# Shaping a nanobody against a DUF1330 protein

The target, a DUF1330 domain-containing protein from Phycisphaerales: MTQSRFELLVGLHVTDQDVYATYRKMMMPILEKYKGSFTYDFAVDQNFTSGAEHPINRLFVITFPDEQGRSQFFNDPDYKQVREKWFNPAVAGATIISSWITT

The starting nanobody: QVQLAESGGGLVQPGGSLRLSCSASGGWNSLLDMGWYRQAPGKQRELVASIFVLDDLTTNYADSVKGRFTISRDNVEKRVYLEMNNLKPEDTAVYYCNADTLFGDYWGQGTQVTVSS

The two are predicted to dock like this:
């Protein structure tokens, strides 16, 4: 069992659901390489109160064994290609709401 | 998207100190890491220091600057600082602010640091 996890709470404005779905399929093997996963993943219907400068219609927690794993994932060359091709065209806004370590 | 502006470069004598500042506007909430890279003439750009924007405790330094340089952040002012102490001639370079975001990397235009007698 991992003693701790590094976690990010992220809210997105997804504007192309089909392209975003492809992003998730293409990025999952890369995420798993770094032992990451999604612990929560929600469609969001309404924003009653939000600090974001964009709507949030997708809200998730992405988790890694530690901060080094998080950094390595986002700097992986294959991930960067997947992000540029599938994430960037599908997402109009992204906010990292918080991060923490779960012990 | 993210716009980065550096300041604080200049000319300083060996053993001196400088403080670089980088402000980020637009897209602050998508930032993962900010940091400083440097490029001396004829050399490749190299990492100097980086910091995870949401946690002051997660920093990374090049071996050549450990113990002399300190990176820090101010989330209220949306700035990252590089305190450079005991400067040496080999620290002479253009220093670039970098922001690594959920969408990709962004770079400042650079600020010159010159360490010379």
């Amino acid at each position: 069992m991992t003693q701790s996890r590094f976690e990010l709470l992220v809210g997105l404005h997804v504007t192309d659901q089909d392209v975003y779905a492809t992003y998730r399929k293409m990025m999952m093997p890369i995420l798993e390489k770094y032992k990451g996963s999604f612990t929560y993943d929600f469609a969001v219907d309404q924003n009653f109160t939000s600090g974001a400068e964009h709507p949030i219609n997708r809200l998730f927690v992405i988790t890694f064994p530690d901060e080094q794993g998080r950094s390595q994932f986002f700097n992986d060359p294959d991930y960067k290609q997947v992000r540029e091709k599938w994430f960037n065209p599908a997402v109009a806004g992204a906010t990292i709401i918080s991060s923490w370590i779960t012990t | 998207q993210v716009q980065l502006a550096e300041s604080g470069g200049g000319l300083v004598q060996p053993g001196g100190s400088l403080r670089l500042s980088c402000s980020a506007s637009g897209g602050w909430n998508s930032l993962l890491d900010m940091g400083w890279y440097r490029q001396a003439p004829g050399k490749q750009r190299e990492l100097v220091a980086s910091i995870f924007v949401l946690d002051d405790l997660t920093t990374n330094y090049a071996d050549s600057v450990k113990g002399r340089f300190t990176i820090s952040r101010d989330n209220v002012e949306k700035r990252v600082y590089l305190e450079m102490n005991n400067l040496k001639p080999e620290d002479t370079a253009v220093y670039y602010c970098n922001a690594d975001t959920l969408f990709g990397d962004y770079w400042g235009q650079g600020t010159q640091v010159t360490v010379s007698s």

The site spans helices and strands. The binder's CDR1 runs along target A94, T95 and I96 and reaches target F74 and R70. CDR2 meets target F6, E67 and S99, while CDR3 lies against target F74, R83, F87 and N88.

Numbering is sequential along each chain, with no antibody scheme, and residues belong to the binder unless marked as the target's. All structures and binding effects here are computed, and none has been checked by experiment.

## Design 1

Q: What do L54V, L102F, F103P and G104A do to the starting nanobody?

A: The modelled interaction gets far weaker. F103 had rested against target F87, N88, V91, G93 and A94, with a backbone hydrogen bond to target N88. Proline, which has no backbone NH, loses all of this, and V54 covers less strand than leucine did. New bonds to target R83 and the wider reach of F102 apparently cannot compensate.

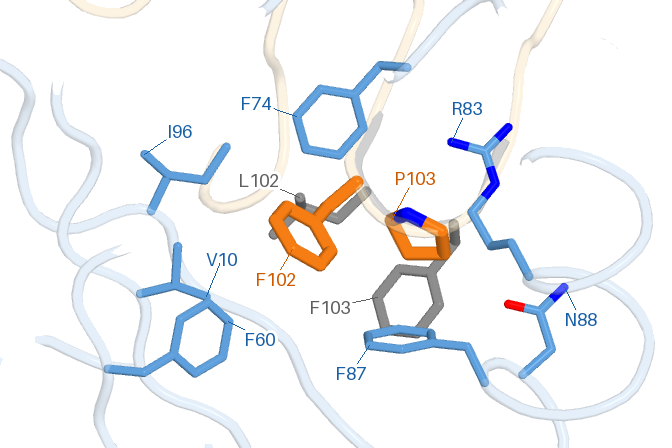
L102F and F103P appear near target F74, F87 and N88, with old side chains gray, new ones orange and target residues blue. Throughout, dashed lines are the polar contacts of just the one model drawn; some don't hold up in repeat predictions, and the text doesn't count them.

## Design 2

Q: How does the starting nanobody fare with L31N, L54Y, L102Q and D105N?

A: It comes out far behind in the prediction. No reliable bound arrangement emerges, so the new contacts are unknown. One suspect is polar glutamine replacing a leucine that sat against hydrophobic target F74, A94 and I96.

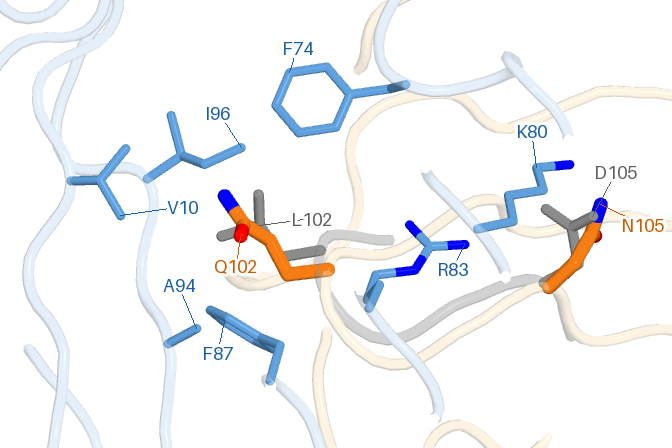
L102Q and D105N are shown with target F74, K80 and I96.

## Design 3

Q: What about L31V alone?

A: The predicted effect is positive, and this becomes the incumbent, our best design so far. Leucine and valine both merely graze target I96, so the contacts do not explain the gain.

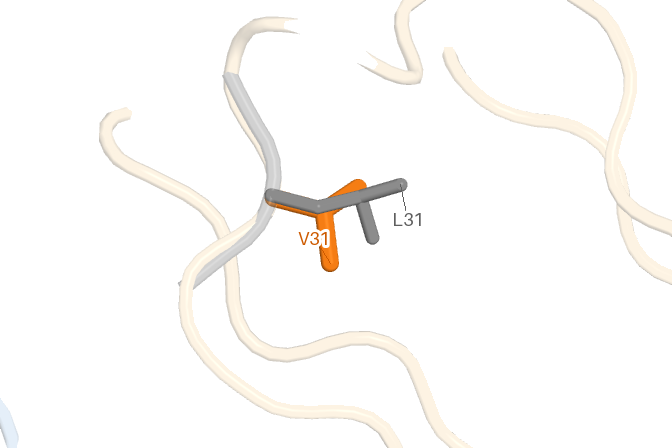
L31V is shown with no target residue near enough to draw.

## Design 4

Q: What follows from adding N29F, D33E, F52Y and F103S?

A: The set is predicted to be severely damaging. E33 loses aspartate's salt bridge with target R70, and Y52 leaves target F6, R70 and S99 for target E67. S103 keeps the backbone bond to target N88 but none of the ring's packing. These losses may add up.

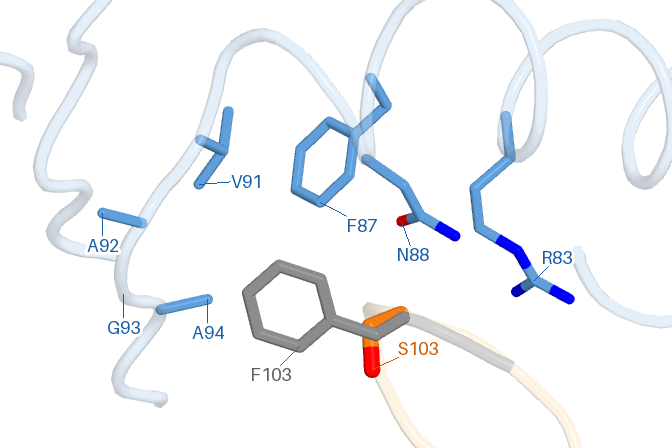
F103S is drawn beside target F87, N88, V91 and A94.

## Design 5

Q: Where do D56P, T58V, D100L and F103L take us?

A: This design comes out ahead in the prediction and becomes the incumbent. D100 only brushed target N75, whereas L100 settles against target F74, a plausible gain from pairing nonpolar surfaces. L103 covers less than phenylalanine but retains target F87, A94 and the N88 bond, and L102 now reaches target V10. V58 still meets target E67, and P56 has no stable partner. No single change can claim the credit.

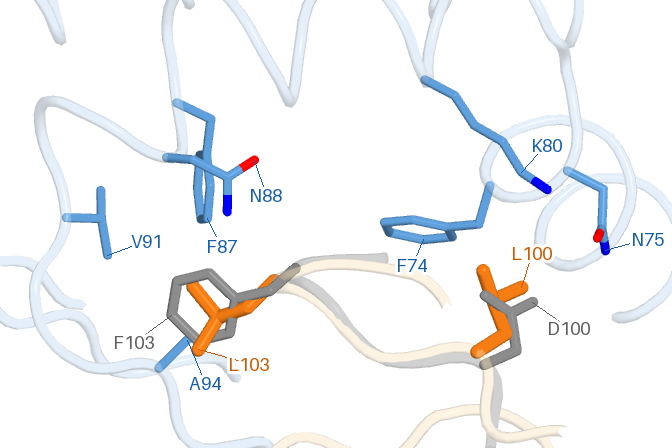
F103L and D100L appear with target F74, N75, F87 and N88.

## Design 6

Q: Does N29S make a difference?

A: It is predicted to be tolerated, with no real gain, so the incumbent stays. Serine adds a hydrogen bond to target T95. Both residues pair backbone to backbone with target I96, which may matter more than the side chain.

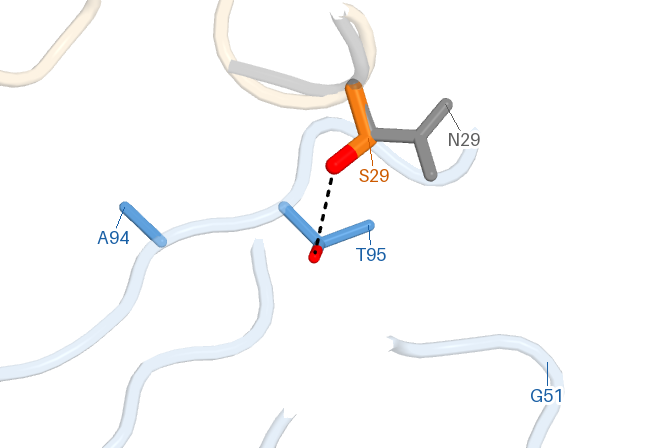
N29S is shown beside target A94 and T95.

## Design 7

Q: What happens with L32R?

A: The predicted effect is strongly negative. Arginine still contacts target F74 and I96, but brings a positive charge close to target R70, and L100 loses its contact with target F74. Repulsion and the cost of burying charge in a greasy patch are likely causes.

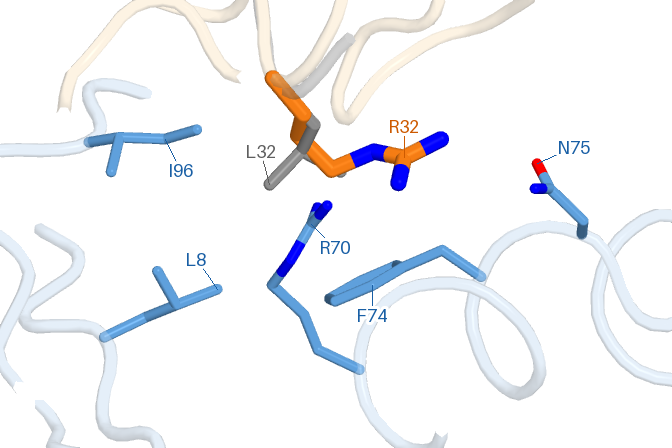
L32R is drawn among target L8, R70, F74 and I96.

## Design 8

Q: How do N29L, L32I, L102T and D105P compare with the incumbent?

A: They fall far behind in the prediction, with no trustworthy placement on the target. Threonine may be too small and polar to replace L102 against target V10, F74, A94 and I96. Proline also cannot reproduce the salt bridge from D105 to target K80.

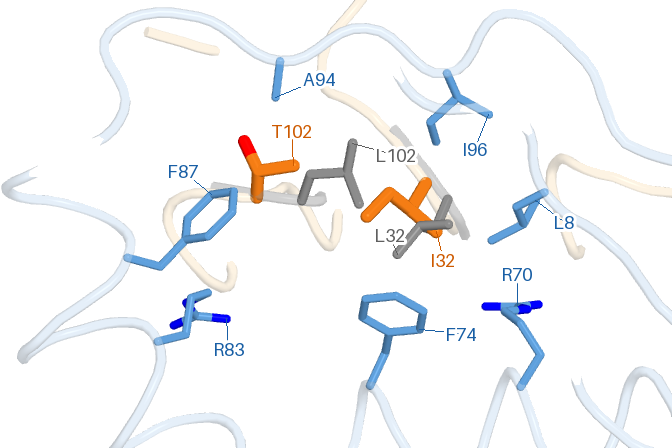
L102T and L32I are overlaid on the earlier pose, near target F74, A94 and I96.

## Design 9

Q: What should we expect from N29V, L54W, T101E and G104Y?

A: The modelled interaction gets weaker. V29 keeps the backbone bond to target I96 but leaves target T95, and L103 loses target A94. W54 finds no more partners than leucine, while E101 and Y104 only skim the surface, so the added bulk seems to buy little.

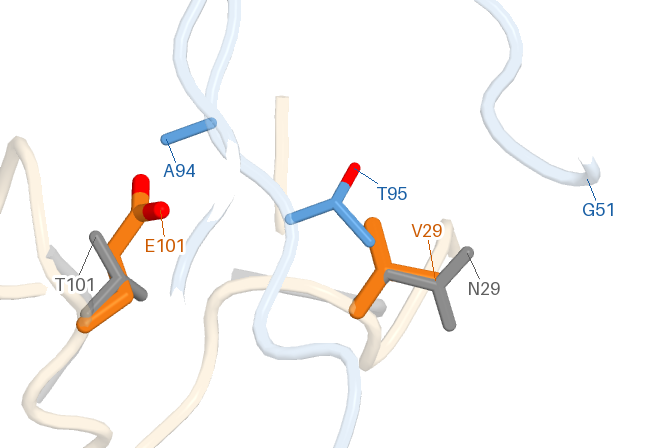
N29V and T101E are shown with target G51, A94 and T95.

## Design 10

Q: And D33Y by itself?

A: The prediction is about level, and D33 stays. Aspartate forms a salt bridge with target R70 but sits near the like charge of target E67. Tyrosine hydrogen-bonds to both and to the backbone of target S71, while N29 and F52 lose some packing. Gains and losses plausibly cancel.

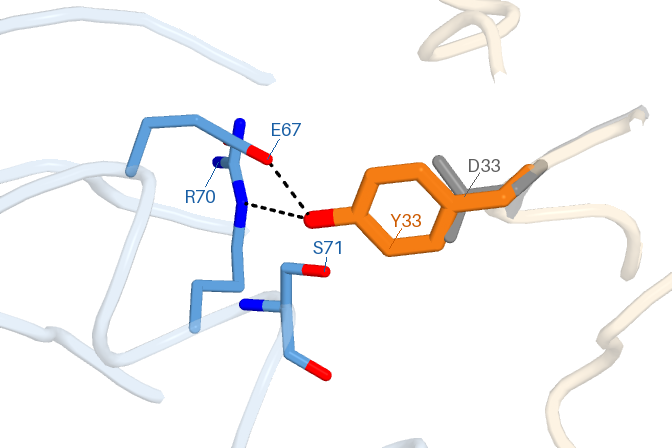
D33Y appears beside target E67, R70 and S71.

## Design 11

Q: What comes of N29S, V31L, D55G and T101S?

A: The combination is predicted to be advantageous and becomes the incumbent, restoring the original L31. In CDR2, L54 trades its packing against target I96 and S99 for a backbone bond to the latter, and P56 now leans on target F6 and S99. Glycine's flexibility may permit this, though D55G is never tried alone. S29 keeps the backbone pairing, and L31 and S101 remain peripheral.

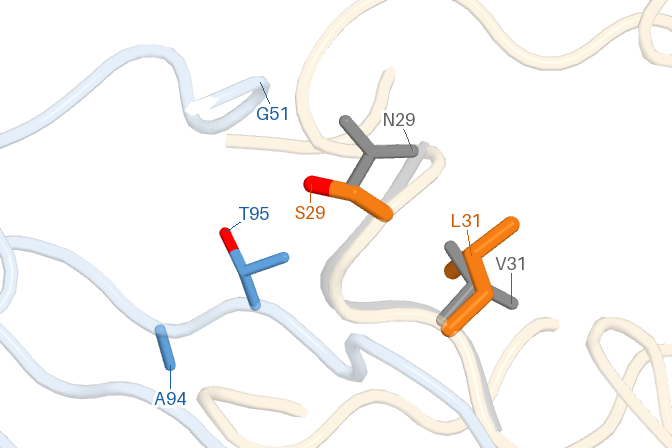
N29S and V31L are drawn with target G51, A94 and T95.

## Design 12

Q: How does the interface respond to L103I?

A: The modelled interaction hardly changes, and L103 stays. Isoleucine gives up packing against target F87 and A94, but keeps the backbone bond to target N88 and adds one to target R83, perhaps an even exchange.

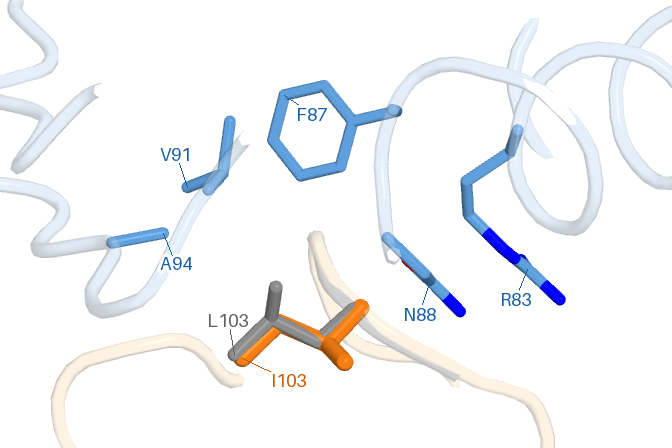
L103I is shown among target R83, F87, N88 and A94.

## Design 13

Q: What do L54Y, L57D, V58I and L103F bring?

A: Their predicted effect is negative. F103 recovers its broad footprint around target F87, and I58 adds target F6. However, Y54 loses the backbone bond to target S99, L102 slips off target V10, and D57 finds no partner. Extra contact in one place may cost a better fit elsewhere.

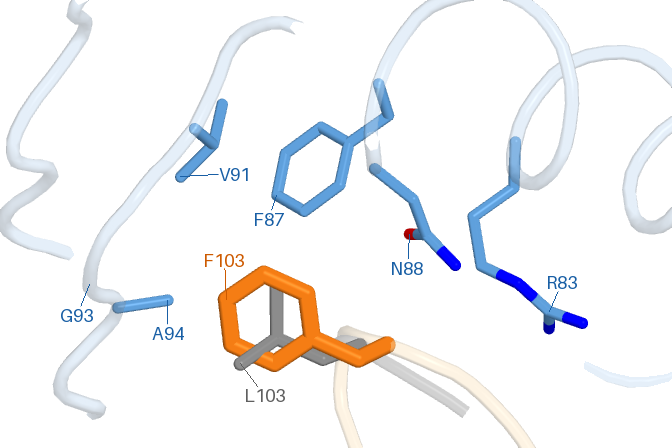
L103F appears with target F87, N88, V91 and A94.

## Design 14

Q: What if we make G55E, L100A, L102I and L103V?

A: The design comes out behind in the prediction. A100 no longer reaches target F74, I102 misses target V10, and V103 keeps only its backbone bond to target N88. E55 bonds to target S99, but L54 loses its own bond there. Thinner hydrophobic packing across CDR3 is a reasonable explanation.

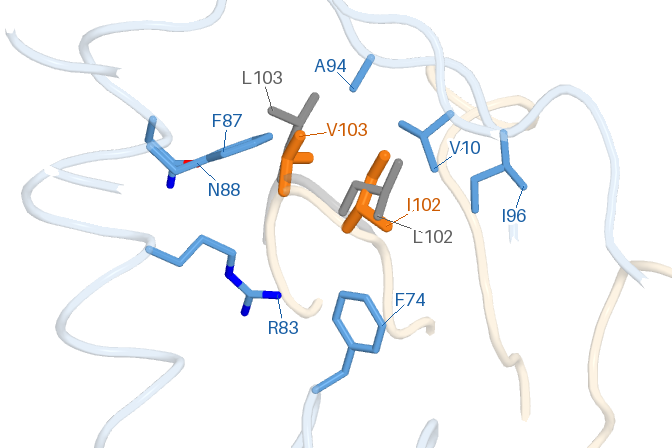
L102I and L103V are drawn near target V10, F74, F87 and N88.

## Design 15

Q: What does D105E do?

A: It is predicted to be neutral, so D105 remains. Both carboxylates form a salt bridge with target K80, whose flexible side chain probably accommodates either length.

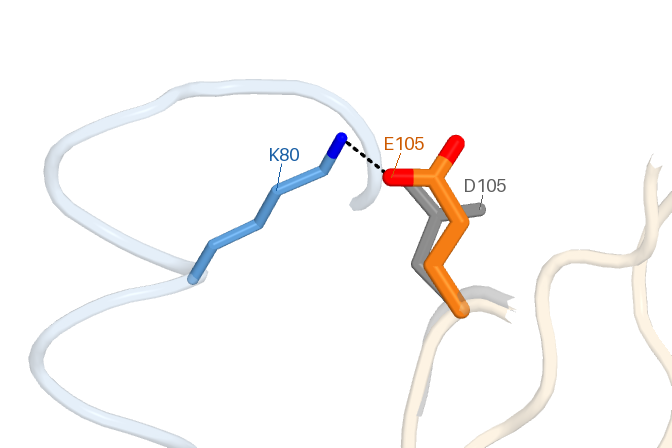
D105E is shown beside target K80.

## Design 16

Q: How do S30F, L32I, L54Y and D105W fare?

A: The modelled interaction becomes much weaker. W105 exchanges the salt bridge with target K80 for contacts with target S71 and N75, and P56 loses target F6 and S99. F30, I32 and Y54 all gain packing, so the contacts only partly explain so large a drop.

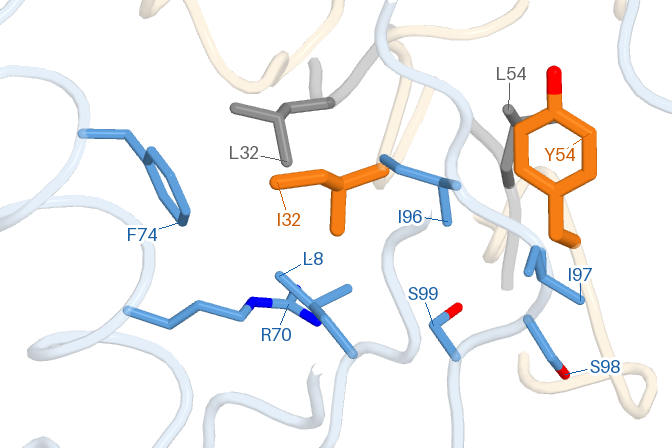
L32I and L54Y appear with target L8, F74, I96 and S99.

## Design 17

Q: What is the effect of L31E, D33G, F52R and L102Y?

A: They are predicted to be highly damaging, and the complex cannot be modelled with confidence. Glycine removes the charge that paired with target R70, while arginine replaces a ring lying against that same positive residue. Tyrosine may also fit poorly in the hydrophobic space L102 filled.

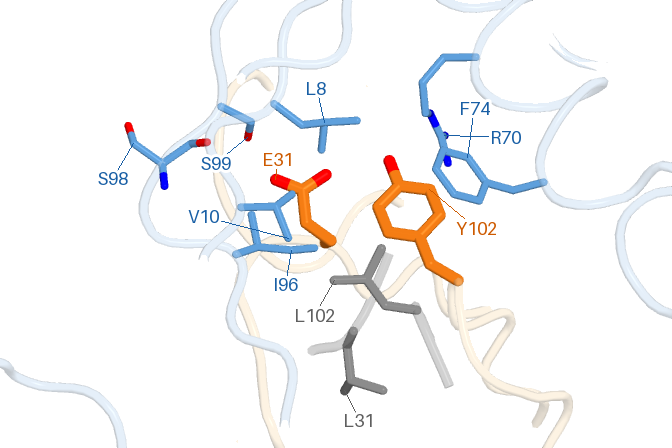
L102Y and L31E are superimposed on the earlier pose, near target V10, F74 and I96.

## What the target asks of a binder

The best overall is design 11: QVQLAESGGGLVQPGGSLRLSCSASGGWSSLLDMGWYRQAPGKQRELVASIFVLGPLVTNYADSVKGRFTISRDNVEKRVYLEMNNLKPEDTAVYYCNALSLLGDYWGQGTQVTVSS

It carries N29S, D55G, D56P, T58V, D100L, T101S and F103L. It comes out far ahead of the start in the prediction, with a confidently modelled interface.

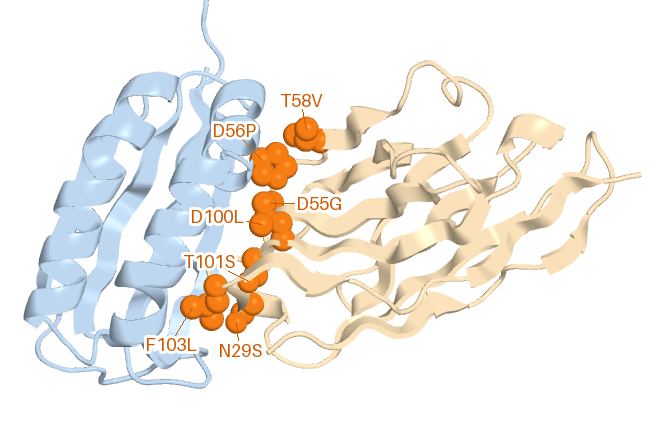
The whole complex shows the target in pale blue and the binder in pale orange, with side chains that differ from the start as orange spheres.

The predictions favor a hydrophobic center, with L32, L100 and L102 around target F74, and L32 and L102 also against target I96. Every replacement of L102 falls behind, though always alongside other changes. At position 103, leucine and isoleucine serve about equally, each with a backbone bond to target N88.

In CDR2, they favor aromatic F52 against target F6, L8, R70 and S99, and V58 beside target E67. Between them, a glycine and proline pair accompanies the backbone bond from L54 to target S99, with P56 against target F6, S99, W100 and I101.

Polar positions allow more choice: asparagine or serine at 29, pairing with the backbone of target I96; aspartate or tyrosine at 33, facing target R70; and either acid at 105, facing target K80.

The clearest thing to avoid is arginine at 32. With less certainty, because the changes come in groups, the predictions also disfavor polar residues at 102, small ones at 100 and 103, and aromatics at 54.